Variants of an antibody Fv against a helix-turn-helix protein

The target is a helix-turn-helix DNA binding domain protein: MTIIDRMIANRQKRAATTAELDAELASLVYEAMTVHGITWHDIGRALKLSKQRVYQLRAAGDPNRQ

The starting Fv is: VH: QVQLQQSGPRLVRPSQTLSLTCAISGDSITSAGMAISWIRQSPSRGLEWLGRTLFASEWRNDYAVSVKSRITVNPDTSRNQFTLQLNSVTPEDTALYYCARADQMLLVFDIWGQGTLVTVSS VL: QSALTQPASVSGSPGQSITISCTGTSQNIGDDNSPSWYQQHPDKAPKVLLYEVSKRASGVSSRFSGSKSGNTASLTISGLQAEDQADYHCSSYIDNGRFVFGGGTKLTVL

A model of the two together, with the target as the first chain:
């Protein structure tokens, strides 16, 4: 494996880890709103996110999304 | 469409417990986003939020600090209603009491009961 | 004492514009609070006029507009009509399902 191949693999691992964390956040937002009754406003204040972004995360975290 | 119907006595004596009921038609009190608040109105204080109840995995109550030591809201799923209890009332609790639904997306009270005027006096 | 401060009364003539103020603190009308406004006619429950500072509820005339600057929200009613005579309440969502209200403003149309 070349040193360039190792660099490419590092970049791919970062992308995969980022995707996993994004999915986890989406699931947490969905759970917060649907199970714990937390408002988009409370989440937006805590994470410094807009209403639109909070609802995008909720939709992405819906286990029945499609 | 969701409607809120209030009931309860209109005269309560000082030191007694004020008890008011809010019956919901058109949806279940356990439905997602069915957040019901009690709000009272008096000439001297205007509108005053007292507390909120909703079902989210379990029943959750949040009360205003000013009444937290005296207030309880109890759900009744078989009758699809909430009952407000405010203990140890004084004449300062004389007000028009509303129950109202808070829209969880808009964060406004979009549906109101008809109001119940409660007088606290000897 | 109400959490949000409104003038007790305002008045105007038909066709004029008026503005009702609602002043709070950084904790209830701050950068991340989006106040709302209600209209209340005698013997009726409040009705939503505006939410998220300036957005009109369904069926609300474009004569009603809202703004926020610093810790003060403003409701402006243009082209006053007799039916606008009512009480007006501002409100703000705080957190954990909690709301606060202003003391209310009585609008008289002369």
């Amino acid at each position: 494996m070349t040193i360039i191949d190792r660099m490419i693999a590092n970049r791919q691992k970062r992308a995969a880890t980022t995707a996993e964390l994004d999915a986890e956040l989406a699931s947490l937002v969905y759970e917060a709103m649907t199970v714990h009754g937390i408002t988009w406003h409370d989440i937006g204040r805590a994470l410094k996110l807009s209403k639109q972004r909070v609802y995008q995360l909720r939709a992405a975290g819906d286990p029945n999304r499609q | 469409q969701v409607q809120l119907q209030q009931s309860g006595p209109r005269l309560v004596r000082p030191s007694q417990t004020l008890s008011l009921t809010c019956a919901i038609s058109g949806d279940s009190i356990t439905s997602a986003g069915m957040a019901i608040s009690w709000i009272r109105q008096s000439p001297s204080r205007g509108l005053e939020w007292l507390g909120r109840t909703l079902f989210a995995s379990e029943w959750r109550n949040d009360y205003a600090v000013s009444v937290k030591s005296r207030i309880t809201v109890n759900p009744d799923t078989s009758r699809n209603q909430f009952t407000l209890q405010l203990n140890s009332v004084t004449p300062e609790d004389t007000a028009l009491y509303y129950c109202a639904r808070a829209d969880q997306m808009l964060l406004v009270f979009d549906i109101w009961g008809q109001g119940t005027l409660v007088t606290v006096s000897s | 004492q109400s959490a949000l401060t409104q003038p007790a009364s305002v008045s105007g003539s038909p066709g004029q514009s008026i503005t009702i103020s609602c002043t709070g603190t950084s904790q209830n009308i701050g950068d991340d609070n989006s106040p709302s406004w209600y209209q209340q006619h005698p013997d009726k429950a409040p009705k939503v006029l505006l939410y998220e500072v300036s957005k009109r509820a369904s069926g609300v005339s474009s004569r009603f507009s809202g703004s926020k600057s610093g810790n003060t929200a403003s409701l402006t009613i243009s082209g006053l009509q007799a039916e606008d005579q009512a009480d007006y309440h501002c409100s703000s969502y705080i957190d954990n399902g909690r709301f606060v209200f202003g003391g209310g403003t009585k609008l008289t149309v002369l």

Nothing here is measured, and both the structures and the effects on binding are computed predictions.

For the first variant, H:L107Y, the predicted binding verdict is unfavorable. (H: and L: mark the binder's heavy and light chains, target residues have no prefix, and each chain is numbered sequentially.) In CDR-H3, H:L107 rests against T39, W40 and H41. With tyrosine there, the complex cannot be modelled reliably, perhaps because the ring is too large for the space. The starting design remains the incumbent, the best so far and the basis for the next variant.

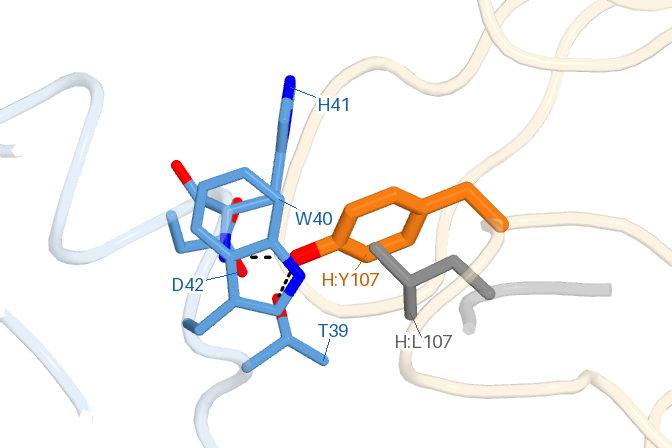
H:L107Y beside T39, W40, H41 and D42, with the old side chain gray, the new one orange and target residues blue. Here and below, any dashes link polar atoms that lie close in one sampled model; only those that persist from model to model count as bonds in the text.

Combining H:R52F with H:L107Y probably impairs binding, according to the prediction. H:R52, in CDR-H2, only grazes G37 in the incumbent, and again the variant has no dependable placement on the target. Since the tyrosine is unfavorable alone, we learn little about the phenylalanine. Neither is kept.

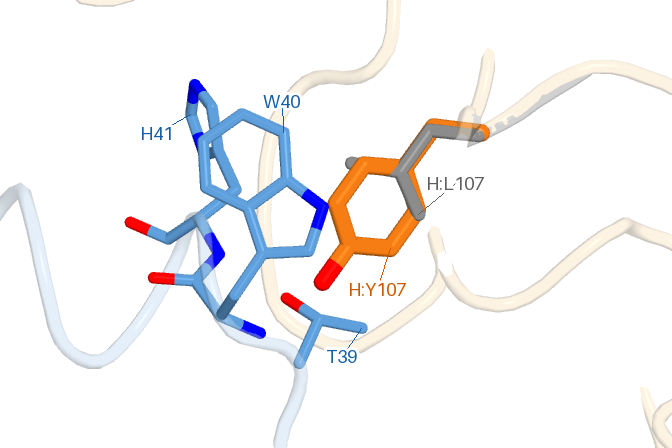
H:L107Y near T39, W40 and H41, with the variant laid onto the incumbent's pose.

With L:Y93T, the modelled Fv appears to bind less tightly. This CDR-L3 tyrosine hydrogen-bonds to T39 and D42 and lies against both, as well as H41. Threonine is presumably too short to span that patch, although the variant's pose is too uncertain to show it. The tyrosine stays.

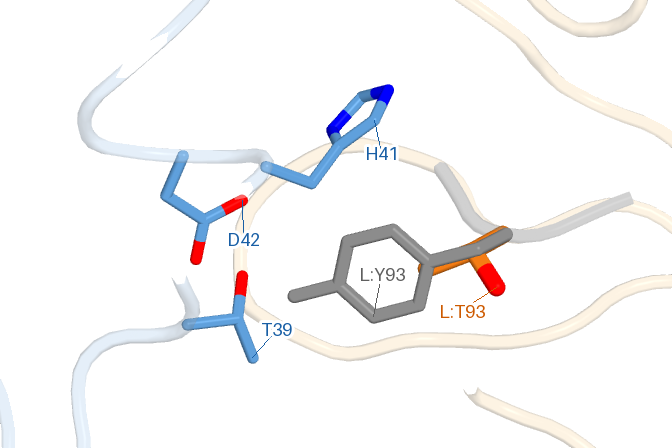
L:Y93T near T39, H41 and D42, superposed on the incumbent's pose.

Looking at H:Q104L with H:L107T, the computed verdict is unfavorable, and both are dropped. In CDR-H3, H:Q104 only brushes T39, W40 and Y55, whereas H:L107 makes real packing contact. I suspect that a small, polar threonine cannot replace the leucine's nonpolar surface, but there is no trustworthy pose and the mutations are not separated.

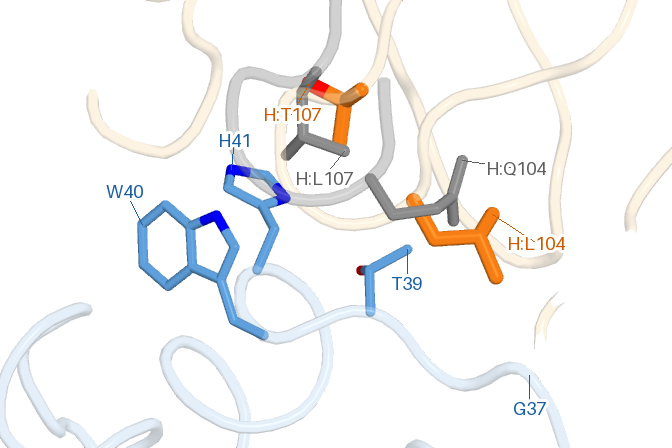
H:L107T and H:Q104L with G37, T39, W40 and H41.

H:I36W together with H:E58Y is predicted to improve binding greatly. In CDR-H2, H:E58 has no stable contact, while the tyrosine packs against H36 and hydrogen-bonds to it, as H:R60 gives up its packing and hydrogen bond there. H:S57 gains a hydrogen bond to the V35 backbone, and L:N33 gains one to R45. An aromatic ring with a hydroxyl is a natural partner for histidine, but it cannot take sole credit: H:W36 in CDR-H1, though it makes no more lasting contact than the isoleucine, could be shaping the loops. This variant becomes the incumbent.

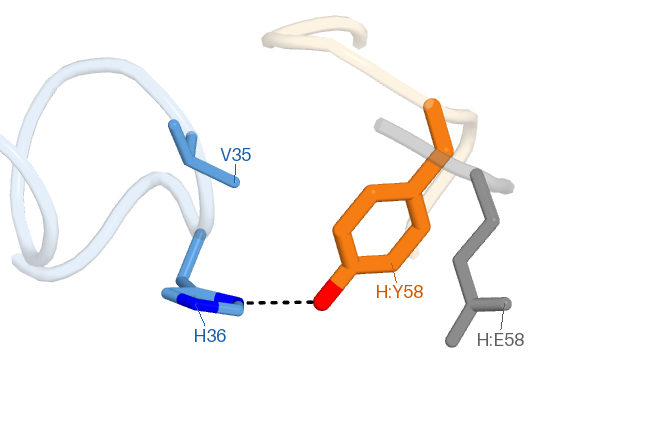
H:E58Y beside V35 and H36 of the target.

With L:D32S and L:P35V, both in CDR-L1, the binder appears to hold the target more tightly in the prediction. The backbone hydrogen bond from L:D32 to H41 gives way to a glancing contact, while L:S34 picks up a hydrogen bond to H41 and L:N33 loses its bond to R45. Neither proline nor valine at L:35 steadily touches the target. My reading is that the loop settles differently around H41, through either mutation or both. Both are carried forward.

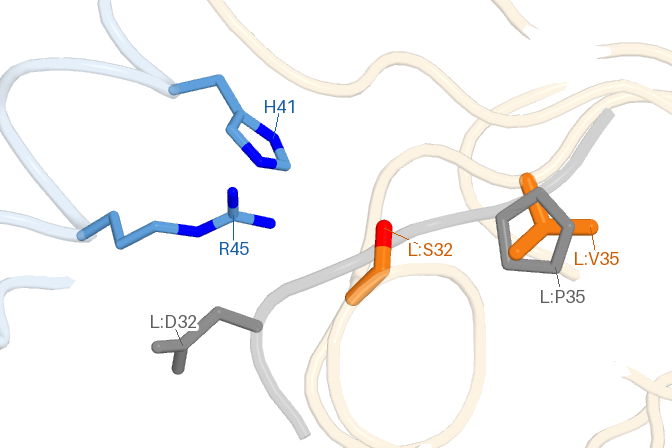
L:D32S and L:P35V with H41 and R45.

For H:M105V with L:S32L, the predicted verdict is unfavorable. Valine preserves the CDR-H3 backbone hydrogen bonds to W40 and K51 but loses methionine's packing against Y55. The leucine adds contact with H41 and R45, and L:E52 now meets W40. Against that, H:A56 comes off V35, L:Y93 stops packing against T39, and L:K55 approaches the similarly charged K51. Lost packing and repulsion plausibly outweigh the gains, and the incumbent stands.

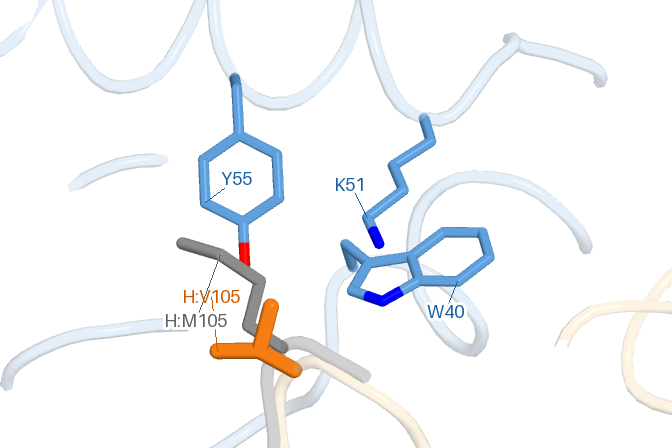
H:M105V among W40, K51 and Y55.

H:A56L probably impairs binding severely, going by the calculation. This CDR-H2 alanine sits against V35, whereas leucine reaches H36 and G37. Its neighbor H:S57 loses its packing and hydrogen bonds with V35. New hydrogen bonds from H:Y58 to the V35 backbone and from L:S32 to H41 do not compensate, nor does L:S34 packing against H41. The larger side chain seems to lever H:S57 off the end of the target helix, so alanine is retained.

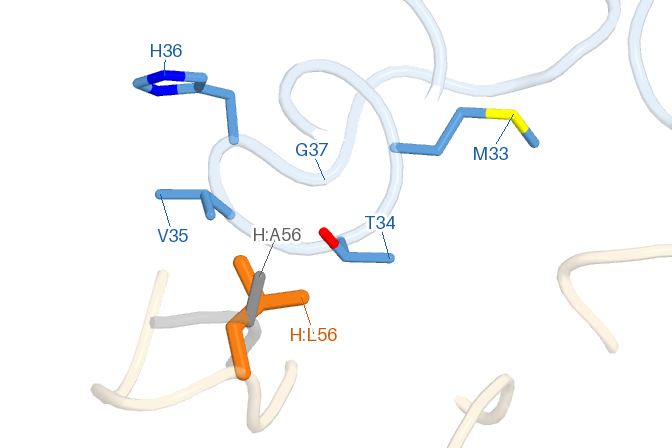
H:A56L alongside T34, V35, H36 and G37.

With H:M105V and L:Y93V, the Fv is predicted to bind far less tightly. The pair removes the methionine that lies against Y55 and the tyrosine that engages T39, H41 and D42. No credible pose emerges, so I can only infer that short, branched valines fail to reach these surfaces. Neither mutation is kept.

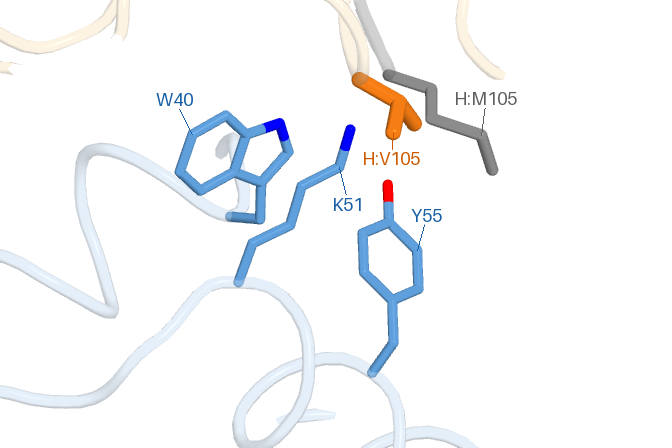
H:M105V near W40, K51 and Y55, overlaid on the incumbent's pose.

Looking at H:Y58R with L:I94L, the computed verdict is strongly unfavorable. In CDR-L3, leucine keeps the backbone hydrogen bond that isoleucine makes to R45. Arginine, however, loses the tyrosine's hold on H36 and finds no steady partner, while the H:A56 packing and H:S57 hydrogen bonds at V35 disappear. The losses cluster in CDR-H2, which makes H:Y58R the likelier cause. The incumbent is unchanged.

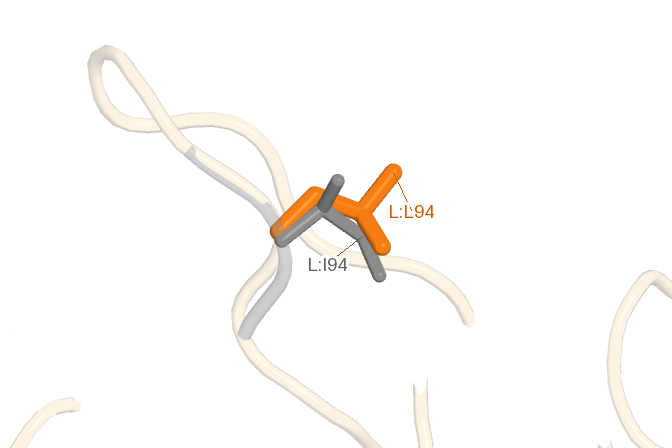
L:I94L, with no target residue near enough to be drawn.

H:R60T with L:N96K probably makes no real difference to predicted binding. Threonine drops the hydrogen bond that H:R60, in CDR-H2, now makes to the H36 backbone. In CDR-L3, lysine keeps asparagine's bond to D42, as one might expect of a bond made by the binder's main chain, and L:E52 gains contact with W40. Both original side chains look dispensable, unless opposing effects cancel. The pair is not adopted.

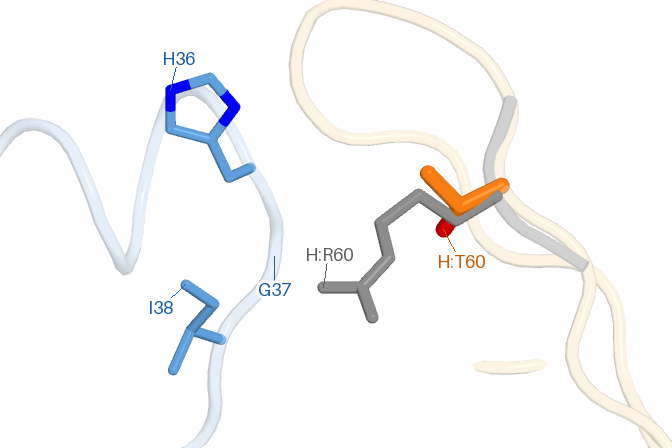
H:R60T beside H36, G37 and I38.

With H:S57I and L:E52D, the modelled binder appears to bind much less tightly. Isoleucine still touches V35 but loses serine's hydrogen bonds to it, including the one between the main chains. In CDR-L2, the shorter aspartate retains the salt bridge to K51 without glutamate's packing, and L:S34 loses its bond to H41. Either mutation could be responsible, and both are discarded.

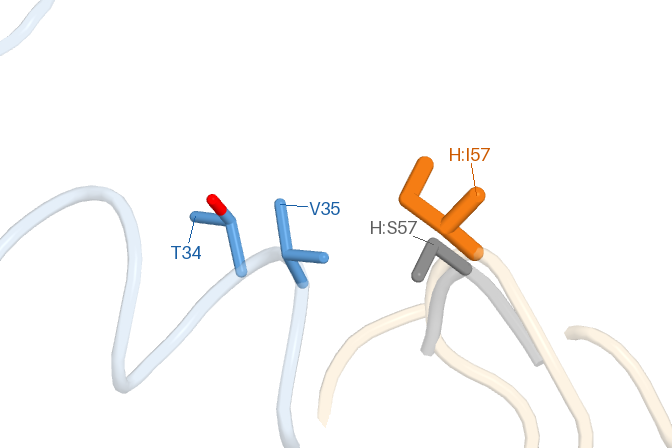
H:S57I next to T34 and V35.

For H:M105E, the predicted verdict is favorable, and the variant becomes the incumbent. Glutamate makes the same backbone hydrogen bonds to W40 and K51 as methionine and likewise lies against Y55, so the contacts do not explain the gain. A negative charge near K51 may help, on a side chain still long and flexible enough to reach Y55, but no salt bridge from it is seen.

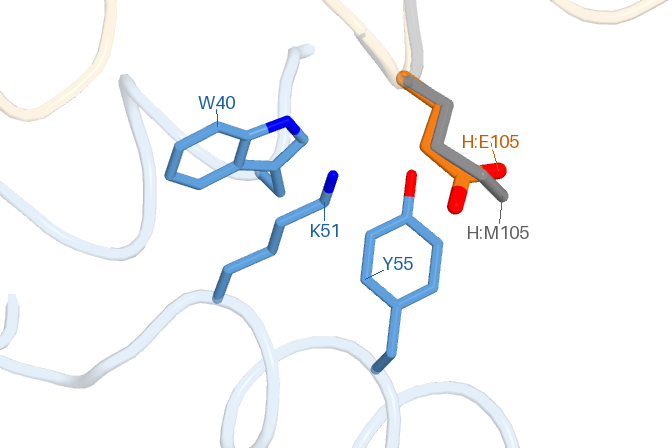
H:M105E with W40, K51 and Y55.

H:Q104Y with L:S34R is expected to impair binding badly. The tyrosine turns a marginal contact with T39 into packing, and the arginine keeps the hydrogen bond to H41 while also leaning against it. H:R60 gains packing against H36 too. But L:R34 brings positive charge close to R45, and H:E105 loses Y55. Those costs may well exceed the value of the added contact. The incumbent holds.

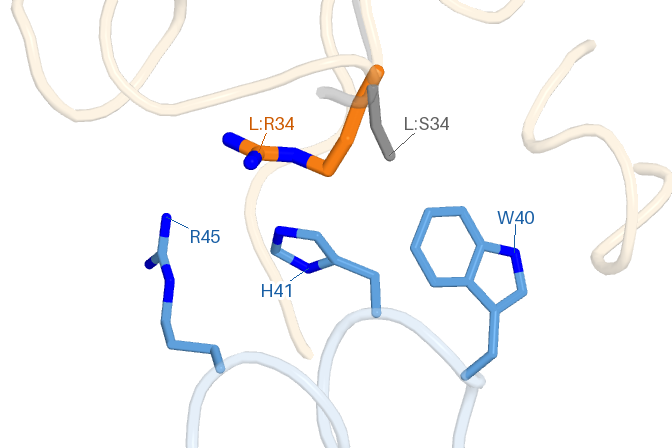
L:S34R near W40, H41 and R45.

With H:E105W, the binder appears less tightly bound in the prediction. Tryptophan keeps the backbone bonds to W40 and K51 and the contact with Y55, and adds packing against K51. The contacts alone would not suggest a loss, but the result fits the idea that charge is worth more than bulk beside this lysine. Glutamate stays.

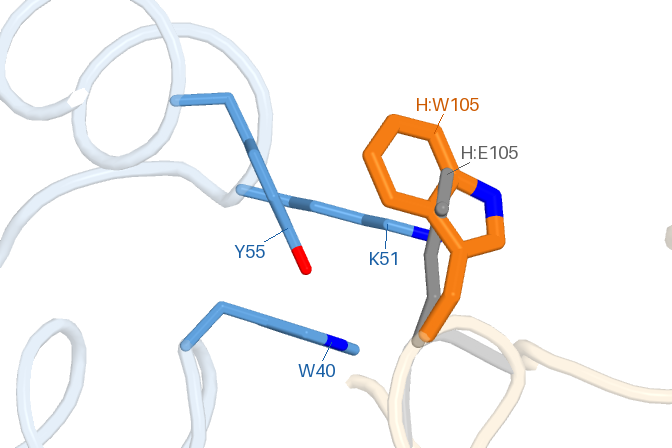
H:E105W among W40, K51 and Y55.

Looking at H:R60Y with H:L107F, the computed verdict is strongly unfavorable, and neither is kept. The incumbent's arginine bonds to the H36 backbone and its leucine meets T39, W40 and H41, while the variant cannot be placed with confidence. Because H:R60T is tolerated in its pair and H:L107Y is unfavorable alone, I suspect the ring at H:107, though a tyrosine at H:60 may contribute.

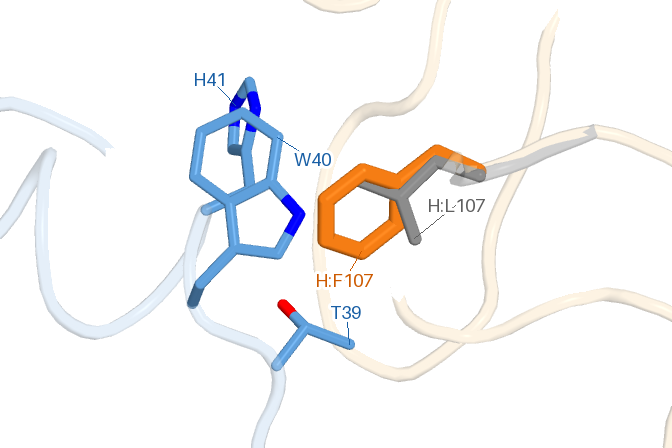
H:L107F near T39, W40 and H41, superposed on the incumbent's pose.

H:A56V with L:Y93F probably weakens binding greatly, by the prediction, and the incumbent remains. H:A56 by now only skims the stretch from T34 to G37, and valine may crowd the loop as leucine seems to. Phenylalanine keeps the ring of L:Y93 but lacks the hydroxyl for hydrogen bonding to T39 and D42. The pose is unreliable, and the two effects cannot be separated.

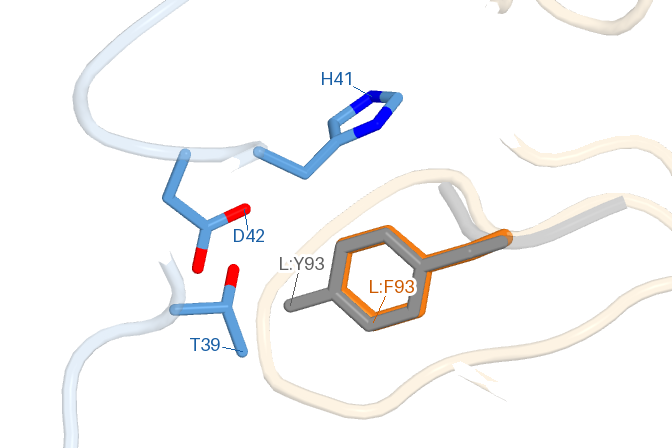
L:Y93F near T39, H41 and D42, laid onto the incumbent's pose.

The best design overall carries H:I36W, H:E58Y, H:M105E, L:D32S and L:P35V. It has a confidently modelled interface and is predicted to bind far better than the start.

Its sequence is: VH: QVQLQQSGPRLVRPSQTLSLTCAISGDSITSAGMAWSWIRQSPSRGLEWLGRTLFASYWRNDYAVSVKSRITVNPDTSRNQFTLQLNSVTPEDTALYYCARADQELLVFDIWGQGTLVTVSS VL: QSALTQPASVSGSPGQSITISCTGTSQNIGDSNSVSWYQQHPDKAPKVLLYEVSKRASGVSSRFSGSKSGNTASLTISGLQAEDQADYHCSSYIDNGRFVFGGGTKLTVL

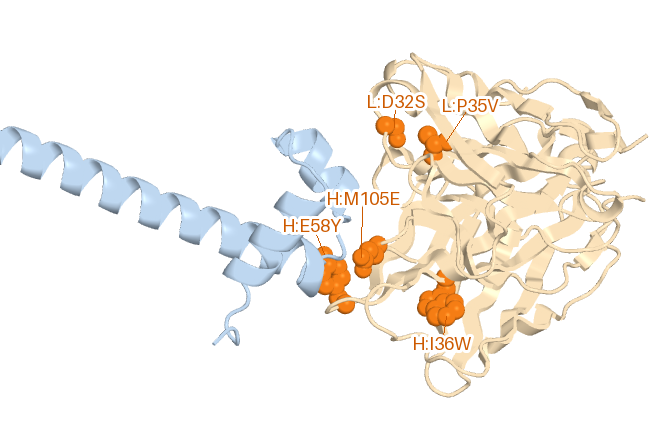
The whole final complex, with the target pale blue, the binder pale orange and side chains that differ from the start as orange spheres.

Against this target, the predictions favor a close fit to the stretch from V35 to R45, together with K51 and Y55. At V35 and H36 they favor a small alanine at H:56, a serine at H:57 that bonds to the target backbone, and a tyrosine at H:58 against the histidine, accompanied by tryptophan at H:36. From T39 to D42, they favor leucine at H:107 for packing and tyrosine at L:93 for both packing and hydrogen bonding. Serine at L:34 bonds to H41, in a loop carrying L:S32 and L:V35. Around K51 the preference is for glutamates, with L:E52 forming the salt bridge and H:E105 reaching Y55 while its backbone holds W40 and K51. L:Q27 and L:N96 bond to R45 and D42, respectively, through their main chains, so their side chains may matter less.

The predictions argue against a bulky residue at H:56, tyrosine at H:107, threonine at L:93 and tryptophan in place of H:E105. Less directly, since the evidence comes from paired mutations, they also discourage the other replacements tried at H:107 and L:93, losing the hydrogen bonds to V35 or the packing against Y55, and bringing positive charge near R45 or K51. Extra contact alone is a poor guide to predicted binding here, because several variants add packing and still fare worse.